Binding a mixed acidic and nonpolar surface with an antibody Fv

The site on this phosphopantetheine-binding protein mixes acidic side chains, nonpolar patches and exposed backbone. A binder has to cover the nonpolar parts without burying polar groups that then lack a partner.

Target sequence: MNSPWDPRFEALMRAALRLLEPDEPLLPDLPTTDYGLDSLAMVELLLGIEETYGIWIPDDVVEPGLFATPEMLWNTVAELCGSDSSSMT

Starting Fv: VH: EVQLVQSGAEVKKPGASVKVSCKASGYTFTKYYHHWVRQAPGQGLEWIGGIYPGSGVTKYRQKFQGRVTMTADTSTSTVYMELSSLRSEDTAVYYCARQSSFYNGGYYSNILDVWGQGTLVTVSS VL: DVQVTQSPSSLSASVGDRVTITCRSSQSSPYVDSDYLLSWYLHKPGKAPQLLIYEASTRASGVPDRFSGSGSGTDFTLTISSLQPEDFATYYCMQLLSGLPTFGQGTKVEIK

Backbone model:
């Protein structure tokens, strides 16, 4: 199964989703709150993303459900990383 | 033909405001962070703040918080920096720059790869 | 609070000399190797700054091979192996962490 995101995003998500087993696939539509994503984990995930990708994601532009699935969060990250998101594959 | 073209030099009195423009061309404006950097006479480069035109999100160096406003006009592909309550130490050349991100060796690199020509702002009594 | 410190603040050199400039950052990241945060810029009066080195050691397109960068962690070096007349300028290292650029104070390279 090919991920729509790069390996660093996968690692960040897995660190934040404490109830996801190591051999369980990180599905794009996985409901993150069912897998242990709480308020603290969201903050830690955001900081890791900002350092990994060299971006800032201000909390006041977070739409409802930004963290709801891995693909929703990744789409925001990819958009913020500039025009050449194809280099991420 | 990727370029940033800035507005012309400004002369201001202490206490006034200045608004400098930076027009982008040759790339998808809304997909890049843009930064403002200045150099005062005899000093080094100093980051002021940045904006992501795609969302309008801004971030400012703490020392400028409350005096600086950055905006973007996506219809003209132009970023603006307005600095208020000007003092003589704000005399500087102000540059806009584009941040580029790219993936290499398992990590993202971020650089300021495209710079405007600079705008001299002189604050004098 | 990230601080980036360059040494020396200025130097005088002759054409053909080897020049070494150091850069130290107060902070690194557990998420990205420090090499990927560090770049070097050249700045001449009346010109826009120009990217020389990115990823600590990779020359930007069109930059002559006399420029080289090295270092890791918090300590980085720019070397000009044989100084040319066009190399008299001010050099800056810059760390870009979490989208926040921080410049060193600059090193002015002057002709002796």
């Amino acid at each position: 199964m090919n991920s729509p995101w790069d390996p660093r995003f996968e690692a960040l998500m897995r660190a934040a989703l404490r109830l996801l087993e190591p051999d369980e696939p990180l599905l794009p539509d996985l409901p993150t709150t069912d897998y242990g994503l709480d308020s603290l984990a969201m903050v830690e995930l955001l900081l890791g993303i900002e350092e990994t990708y060299g971006i800032w994601i201000p909390d006041d532009v977070v739409e409802p459900g930004l963290f709801a699935t891995p693909e929703m969060l990744w789409n925001t990250v990819a958009e913020l990383c500039g025009s050449d998101s194809s280099s991420m594959t | 033909e990727v370029q940033l073209v800035q507005s012309g030099a400004e002369v201001k009195k202490p206490g006034a405001s200045v608004k400098v423009s930076c027009k982008a061309s040759g790339y998808t404006f809304t997909k890049y962070y843009h930064h403002w950097v200045r150099q005062a006479p005899g000093q080094g480069l100093e980051w002021i703040g940045g904006i992501y035109p795609g969302s309008g999100v801004t971030k400012y160096r703490q020392k400028f918080q409350g005096r600086v406003t950055m905006t973007a006009d996506t219809s003209t592909s132009t970023v603006y920096m307005e600095l208020s309550s000007l003092r003589s130490e704000d005399t500087a050349v102000y540059y806009c720059a584009r941040q580029s991100s790219f993936y290499n060796g398992g990590y993202y690199s971020n650089i300021l790869d495209v710079w405007g020509q600079g705008t001299l702002v002189t604050v004098s009594s | 609070d990230v601080q980036v410190t360059q040494s020396p603040s200025s130097l005088s050199a002759s054409v053909g000399d080897r020049v070494t400039i150091t850069c130290r950052s107060s902070q690194s990241s557990p998420y990205v190797d420090s090499d990927y945060l560090l770049s070097w810029y050249l700045h001449k009066p009346g010109k826009a700054p120009q990217l020389l080195i990115y990823e600590a050691s990779t020359r930007a397109s069109g930059v002559p091979d006399r420029f080289s960068g090295s270092g890791s962690g918090t300590d980085f070096t720019l070397t000009i192996s044989s100084l040319q007349p066009e190399d008299f300028a001010t050099y800056y290292c810059m760390q870009l962490l979490s989208g926040l650029p921080t410049f060193g104070q600059g090193t002015k390279v002057e002709i002796k």

Binder residues are labelled VH or VL, and unlabelled residues belong to the target. Numbering runs sequentially along each chain. Every structure and outcome here is computed, with nothing measured at the bench.

Trial 1. Would VH I51W, VH V57M and VL S98H improve the starting design?

Prediction: Probably not; it looks worse. VH Val57 originally rests on Trp56 and Pro58, VH Ile51 grazes Trp56, and VL Ser98 meets Glu50. All three grow, so crowding is possible, but the variant cannot be placed reliably.

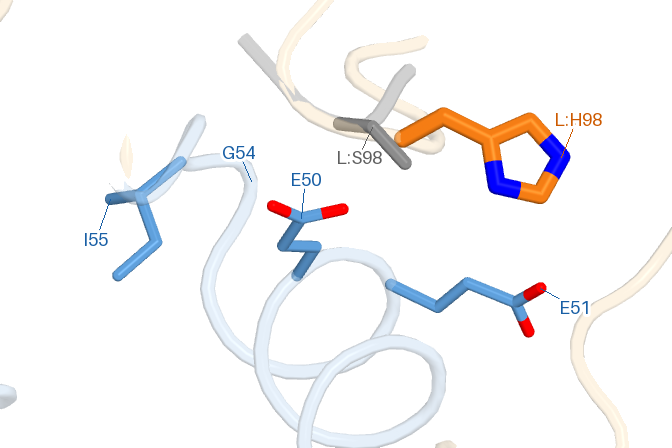
VL S98H near Glu50, Glu51, Gly54 and Ile55, with the old side chain gray, the new one orange and target residues blue. The close-ups each come from a single predicted structure, whose polar contacts are dashed; the text counts only contacts that most of the models share.

Trial 2. What's the likely effect of VH Y32H, VH Y107L and VL L100P?

Prediction: Likely a loss in binding. Leucine cannot reproduce the side-chain hydrogen bond from VH Tyr107 to Arg8, and proline may distort the VL loop near Trp56. The new arrangement is too uncertain to confirm either idea.

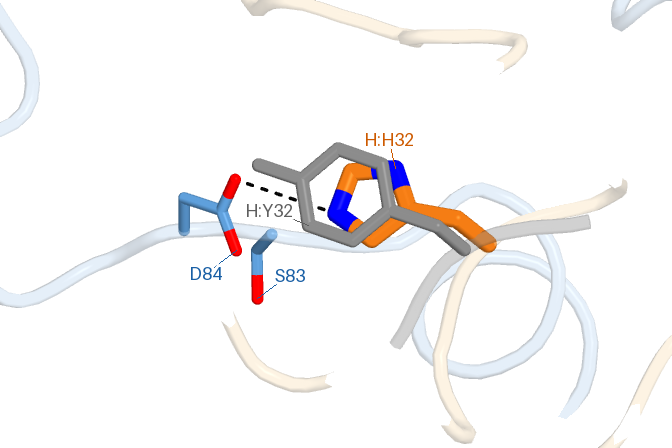
VH Y32H near Ser83 and Asp84.

Trial 3. My budget covers only improved binders. Does VH Y33V with VH Y52M and VL S29K qualify?

Prediction: It doesn't; expected binding goes down. The replaced side chains hydrogen-bond, respectively, to the Trp56 backbone, the Glu79 backbone and Glu51, and both tyrosines cover Leu80. No dependable pose emerges, perhaps because these anchors are disturbed together.

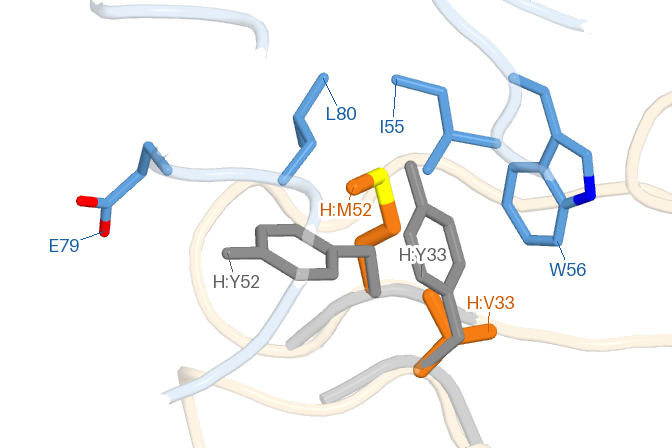
VH Y52M and VH Y33V overlaid on the earlier pose, near Ile55, Trp56, Glu79 and Leu80.

Trial 4. Is VH G106E with VL P30H and VL Y31H worth synthesizing for tighter binding?

Prediction: No, it probably binds worse. The VH Gly106 backbone bonds to Arg8, while VL Tyr31 lies against Leu12, Gly48 and Glu51. The new contacts are unresolved, though replacing glycine and proline could reshape both loops.

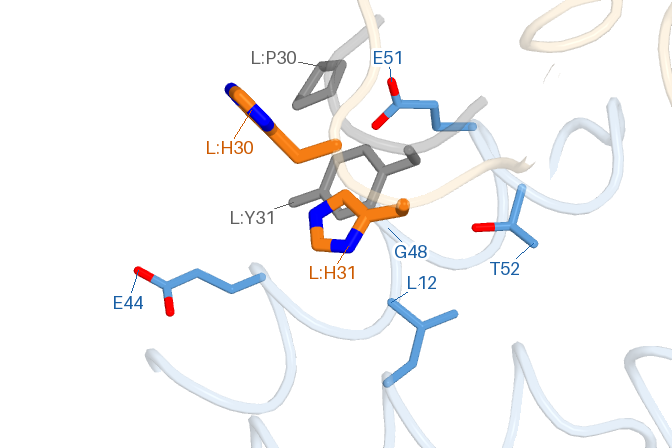
VL Y31H and VL P30H near Leu12, Gly48 and Glu51.

Trial 5. Is it true that VH K59F, VL L97H and VL L100A would leave binding unaffected?

Prediction: No, modelled binding drops. VH Lys59 leans on Trp56, VL Leu100 brushes it, and VL Leu97 contacts Glu51. Without a trustworthy structure for the variant, the cause stays open.

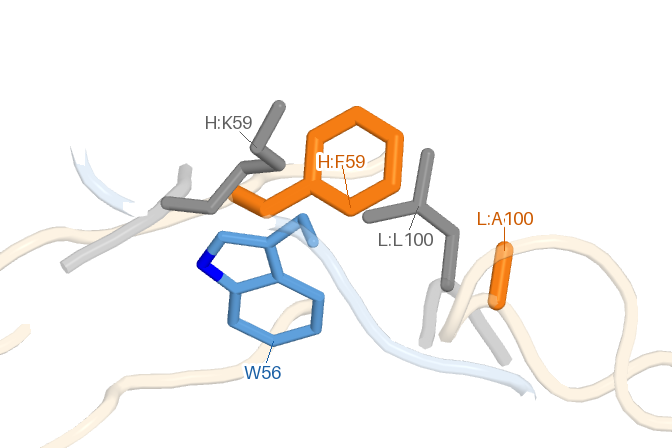
VH K59F and VL L100A around Trp56.

Trial 6. Would VL L97Y and VL S98G make the binder better?

Prediction: Probably not; it looks worse. The original pair sits against Glu51 and Glu50. A bulky ring beside a flexible glycine may unsettle this loop, but its new position is unclear.

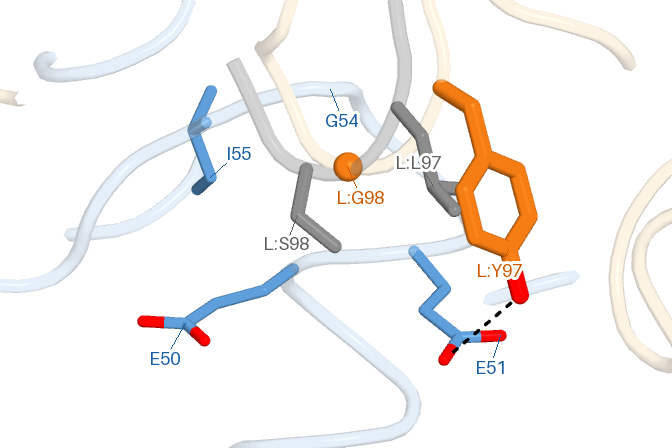
VL S98G and VL L97Y near Glu50 and Glu51.

Trial 7. What's the likely effect of VH Y33G and VH Y108E?

Prediction: Likely weaker binding. Glycine removes the ring covering Ile55, Trp56 and Leu80. Glutamate brings negative charge to where VH Tyr108 bonds to Asp6 and touches Tyr53 and Met88. Either might explain why no convincing pose appears.

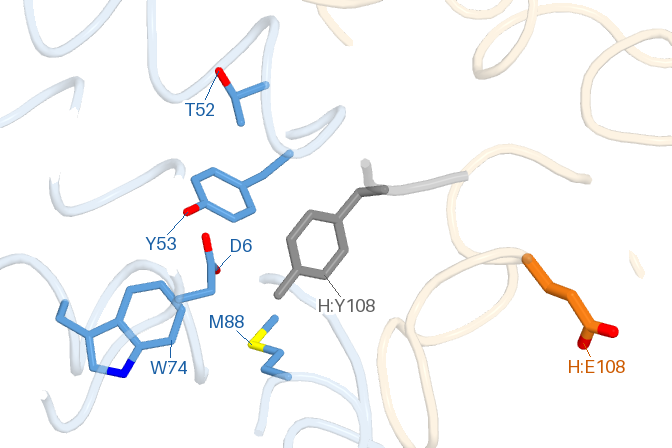
VH Y108E overlaid on the earlier pose, near Asp6, Tyr53, Trp74 and Met88.

Trial 8. If I can afford only improvements, does VH Y103W with VL S98V qualify?

Prediction: It doesn't; computed binding falls. VH Tyr103 only skims Pro7 and Ser87, and VL Ser98 adjoins Glu50. These modest contacts do not explain the loss, and the variant's placement is uncertain.

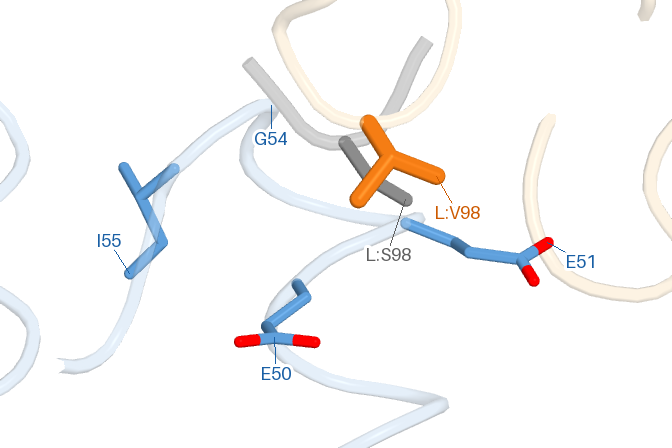
VL S98V near Glu50, Glu51, Gly54 and Ile55.

Trial 9. Is VH Y32H with VH Y108I worth making for tighter binding?

Prediction: Yes, likely worth it. VH His32 reaches Ser83, whereas the tyrosine had no stable contact. VH Ile108 gives up the Asp6 hydrogen bond but keeps Tyr53 and Met88, suggesting that nonpolar packing suffices there. Elsewhere, VH His35 meets Trp56 and VH Tyr33 bonds to the Leu80 backbone, while bonds to Gly54 disappear. The pair shares the credit and carries forward in the running best.

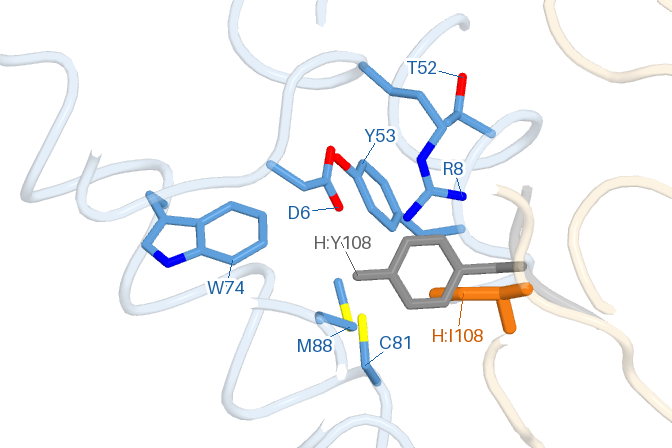
VH Y108I among Tyr53, Trp74, Cys81 and Met88.

Trial 10. Is it true that VH V57G and VH Q99L would leave binding unaffected?

Prediction: No, predicted binding rises sharply. VH Gly57 keeps little of valine's contact with Trp56 and Pro58, and VH Leu99, like the glutamine, only grazes the Gly54 region. However, the pose shifts: VH Tyr52 gains Pro58, VH Ser101 bonds to the Cys81 backbone, and VH Tyr33 trades its Leu80 hydrogen bond for packing. VL backbone bonds to Trp56 are lost. The benefit may come from this reseating, and both substitutions join the running best.

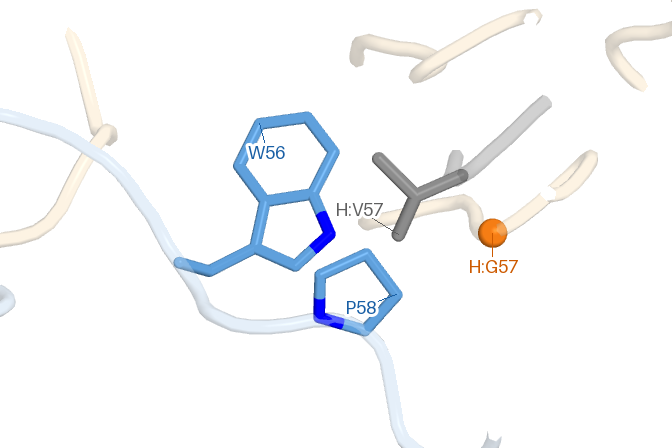
VH V57G beside Trp56 and Pro58.

Trial 11. Would VL Y31F and VL L97W make the binder better?

Prediction: Probably not; it looks unchanged. VL Phe31 retains Leu12, Leu47, Gly48 and Glu51, and VL Trp97 meets Glu51 as leucine does. The hydroxyl and the extra bulk seem to matter little. Neither substitution is kept.

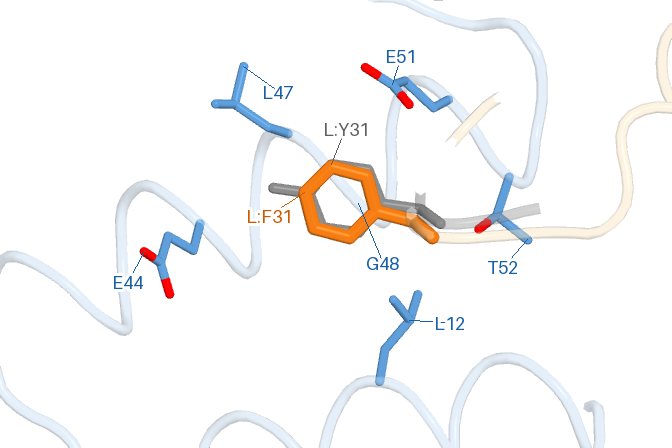
VL Y31F near Leu12, Leu47, Gly48 and Glu51.

Trial 12. What's the likely effect of VH I51L, VH S101E and VL L37D?

Prediction: Likely a large loss in binding. Glutamate replaces the small serine bonded to the Cys81 backbone, and aspartate arrives where VL Leu37 brushes Glu51. Repulsion from this acidic target is plausible, but there is no reliable pose to check.

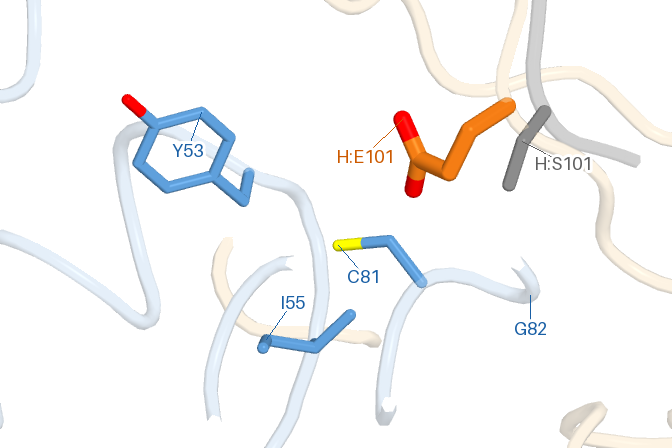
VH S101E near Tyr53, Ile55, Cys81 and Gly82.

Trial 13. On a budget reserved for gains, does VL L96A with VL S98I qualify?

Prediction: It doesn't; expected binding declines. VL Ala96 loses leucine's contact with Gly54. VL Ile98 makes a backbone hydrogen bond to Glu51 in place of serine's packing against Glu50, but VL Leu97 leaves Glu51 and VL Tyr31 leaves Leu12. The lost contacts apparently outweigh the gains.

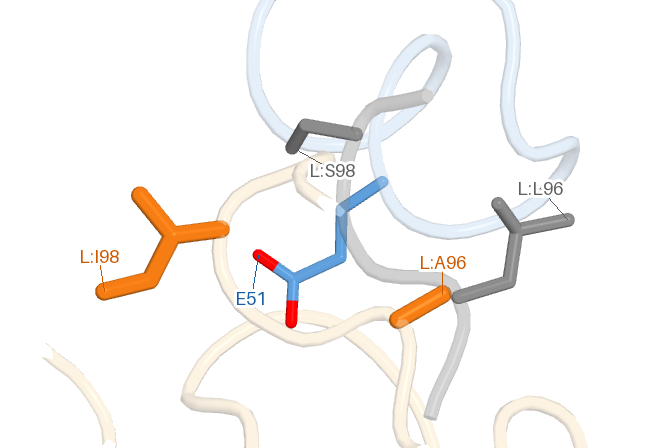
VL S98I and VL L96A near Glu51, with the old binder overlaid on the new pose.

Trial 14. Is VH F102L with VH N110T and VL Y31F worth synthesizing?

Prediction: Yes, it likely binds more tightly. VH Thr110 preserves asparagine's bond to the Tyr53 backbone and adds packing against Cys81, as suits a side chain with both hydroxyl and methyl groups. VH Leu102 and VL Phe31 touch the target less than their predecessors, while VH Tyr103 gains Met88 and VH Ser101 now pairs backbone to backbone with Cys81. A closer fit around Cys81 may be responsible, though no substitution is isolated. All three enter the running best.

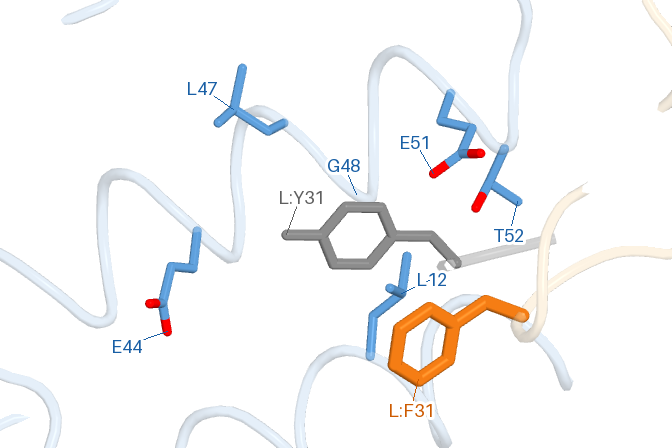
VL Y31F near Leu12, Leu47, Gly48 and Glu51.

Trial 15. Is it true that VH K59F and VL A60H would leave binding unaffected?

Prediction: No, computed binding drops. VH Phe59 lies against Trp56 as lysine does, and VL position 60 has no lasting contact in either form. The contacts do not account for the decline.

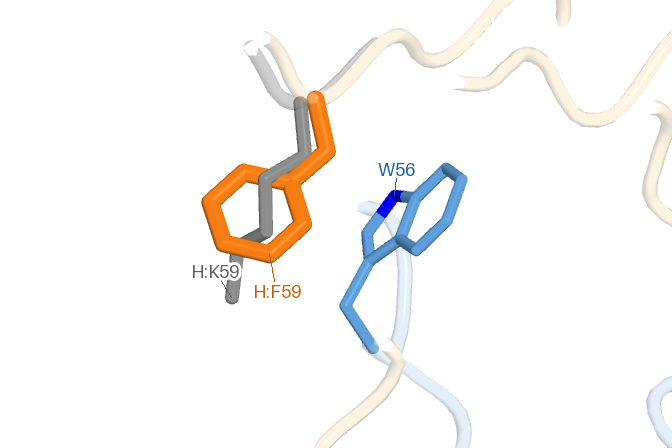
VH K59F beside Trp56.

Trial 16. Would VH S55W and VH Y107E make the binder better?

Prediction: Probably not; it looks worse. VH Trp55 reaches Val61 but sacrifices serine's hydrogen bond to Asp60, and VH Tyr52 loses Pro58. VH Glu107 keeps tyrosine's Pro7 and Arg8 contacts and forms a salt bridge with Arg8, yet sits close to negatively charged Asp6. Repulsion and the missing bond may outweigh the additions.

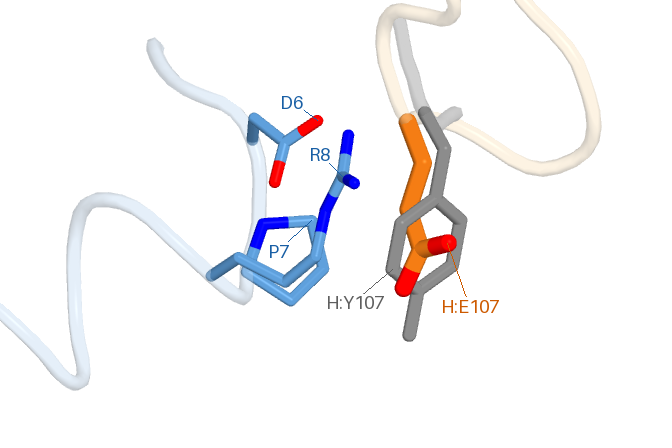
VH Y107E near Asp6, Pro7 and Arg8.

Trial 17. What's the likely effect of VH G50R and VH R98H?

Prediction: Likely a steep loss in binding. VH Gly50 lies just within reach of Trp56, where arginine may not fit. VH Arg98 has no regular target contact but could support its loop. The variant's pose is too doubtful to decide.

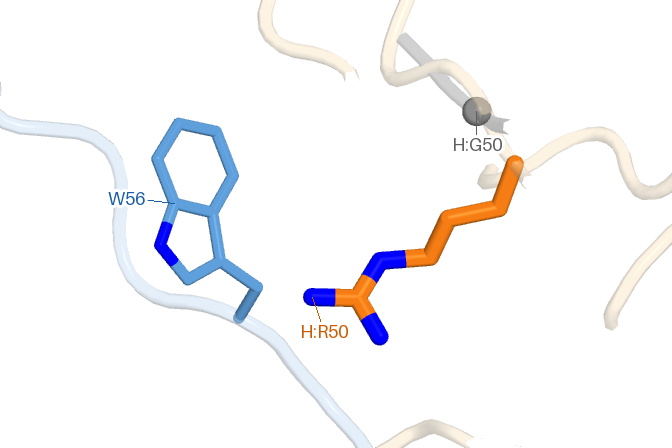
VH G50R beside Trp56.

Trial 18. With funds only for better binders, does VH K31F with VH R98S and VL S98N qualify?

Prediction: It doesn't; modelled binding goes down. VH Phe31 still touches Glu79 and adds a backbone bond to Gly82, but lacks lysine's complementary charge. VL Asn98 settles against Glu51, which serine only skims, and VH Ser101 loses its backbone pairing with Cys81. Removing positive charges near an acidic target may be the cost.

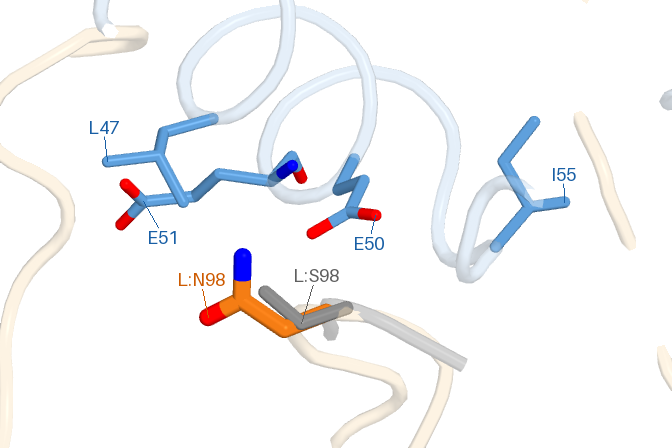
VL S98N near Leu47, Glu50, Glu51 and Ile55.

The overall best is the design from trial 14, carrying VH Y32H, V57G, Q99L, F102L, Y108I and N110T, plus VL Y31F. It is predicted to bind far better than the start, with a confidently modelled interface.

Final Fv: VH: EVQLVQSGAEVKKPGASVKVSCKASGYTFTKHYHHWVRQAPGQGLEWIGGIYPGSGGTKYRQKFQGRVTMTADTSTSTVYMELSSLRSEDTAVYYCARLSSLYNGGYISTILDVWGQGTLVTVSS VL: DVQVTQSPSSLSASVGDRVTITCRSSQSSPFVDSDYLLSWYLHKPGKAPQLLIYEASTRASGVPDRFSGSGSGTDFTLTISSLQPEDFATYYCMQLLSGLPTFGQGTKVEIK

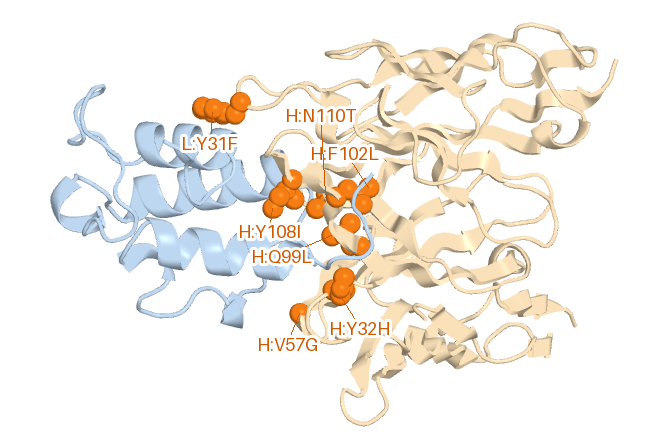
The final complex, with the target pale blue, the binder pale orange and side chains that differ from the start as orange spheres.

The predictions favor aromatic side chains at VH 33 and 52 over the Ile55, Trp56, Pro58 and Leu80 patch, with VH His35 and VH Lys59 against Trp56. They favor glycine at VH 57 together with leucine at VH 99, and histidine at VH 32 together with nonpolar isoleucine at VH 108, which faces Tyr53, Trp74 and Cys81. Small hydroxyl residues suit VH 55, 101 and 110, where they bond to Asp60 or exposed backbone, and VL 29, beside Glu51. At the edges, VH Lys31 meets Glu79, VH Tyr107 covers Pro7 and Arg8, and VL Leu96 and VL Gly99 hold Gly54.

The predictions disfavor variants that add acidic side chains, remove positive ones, strip the VH Tyr33 ring, put bulk at VH 50 or 55, or replace VL Ser98. Because every trial combines substitutions, each of these preferences remains an inference.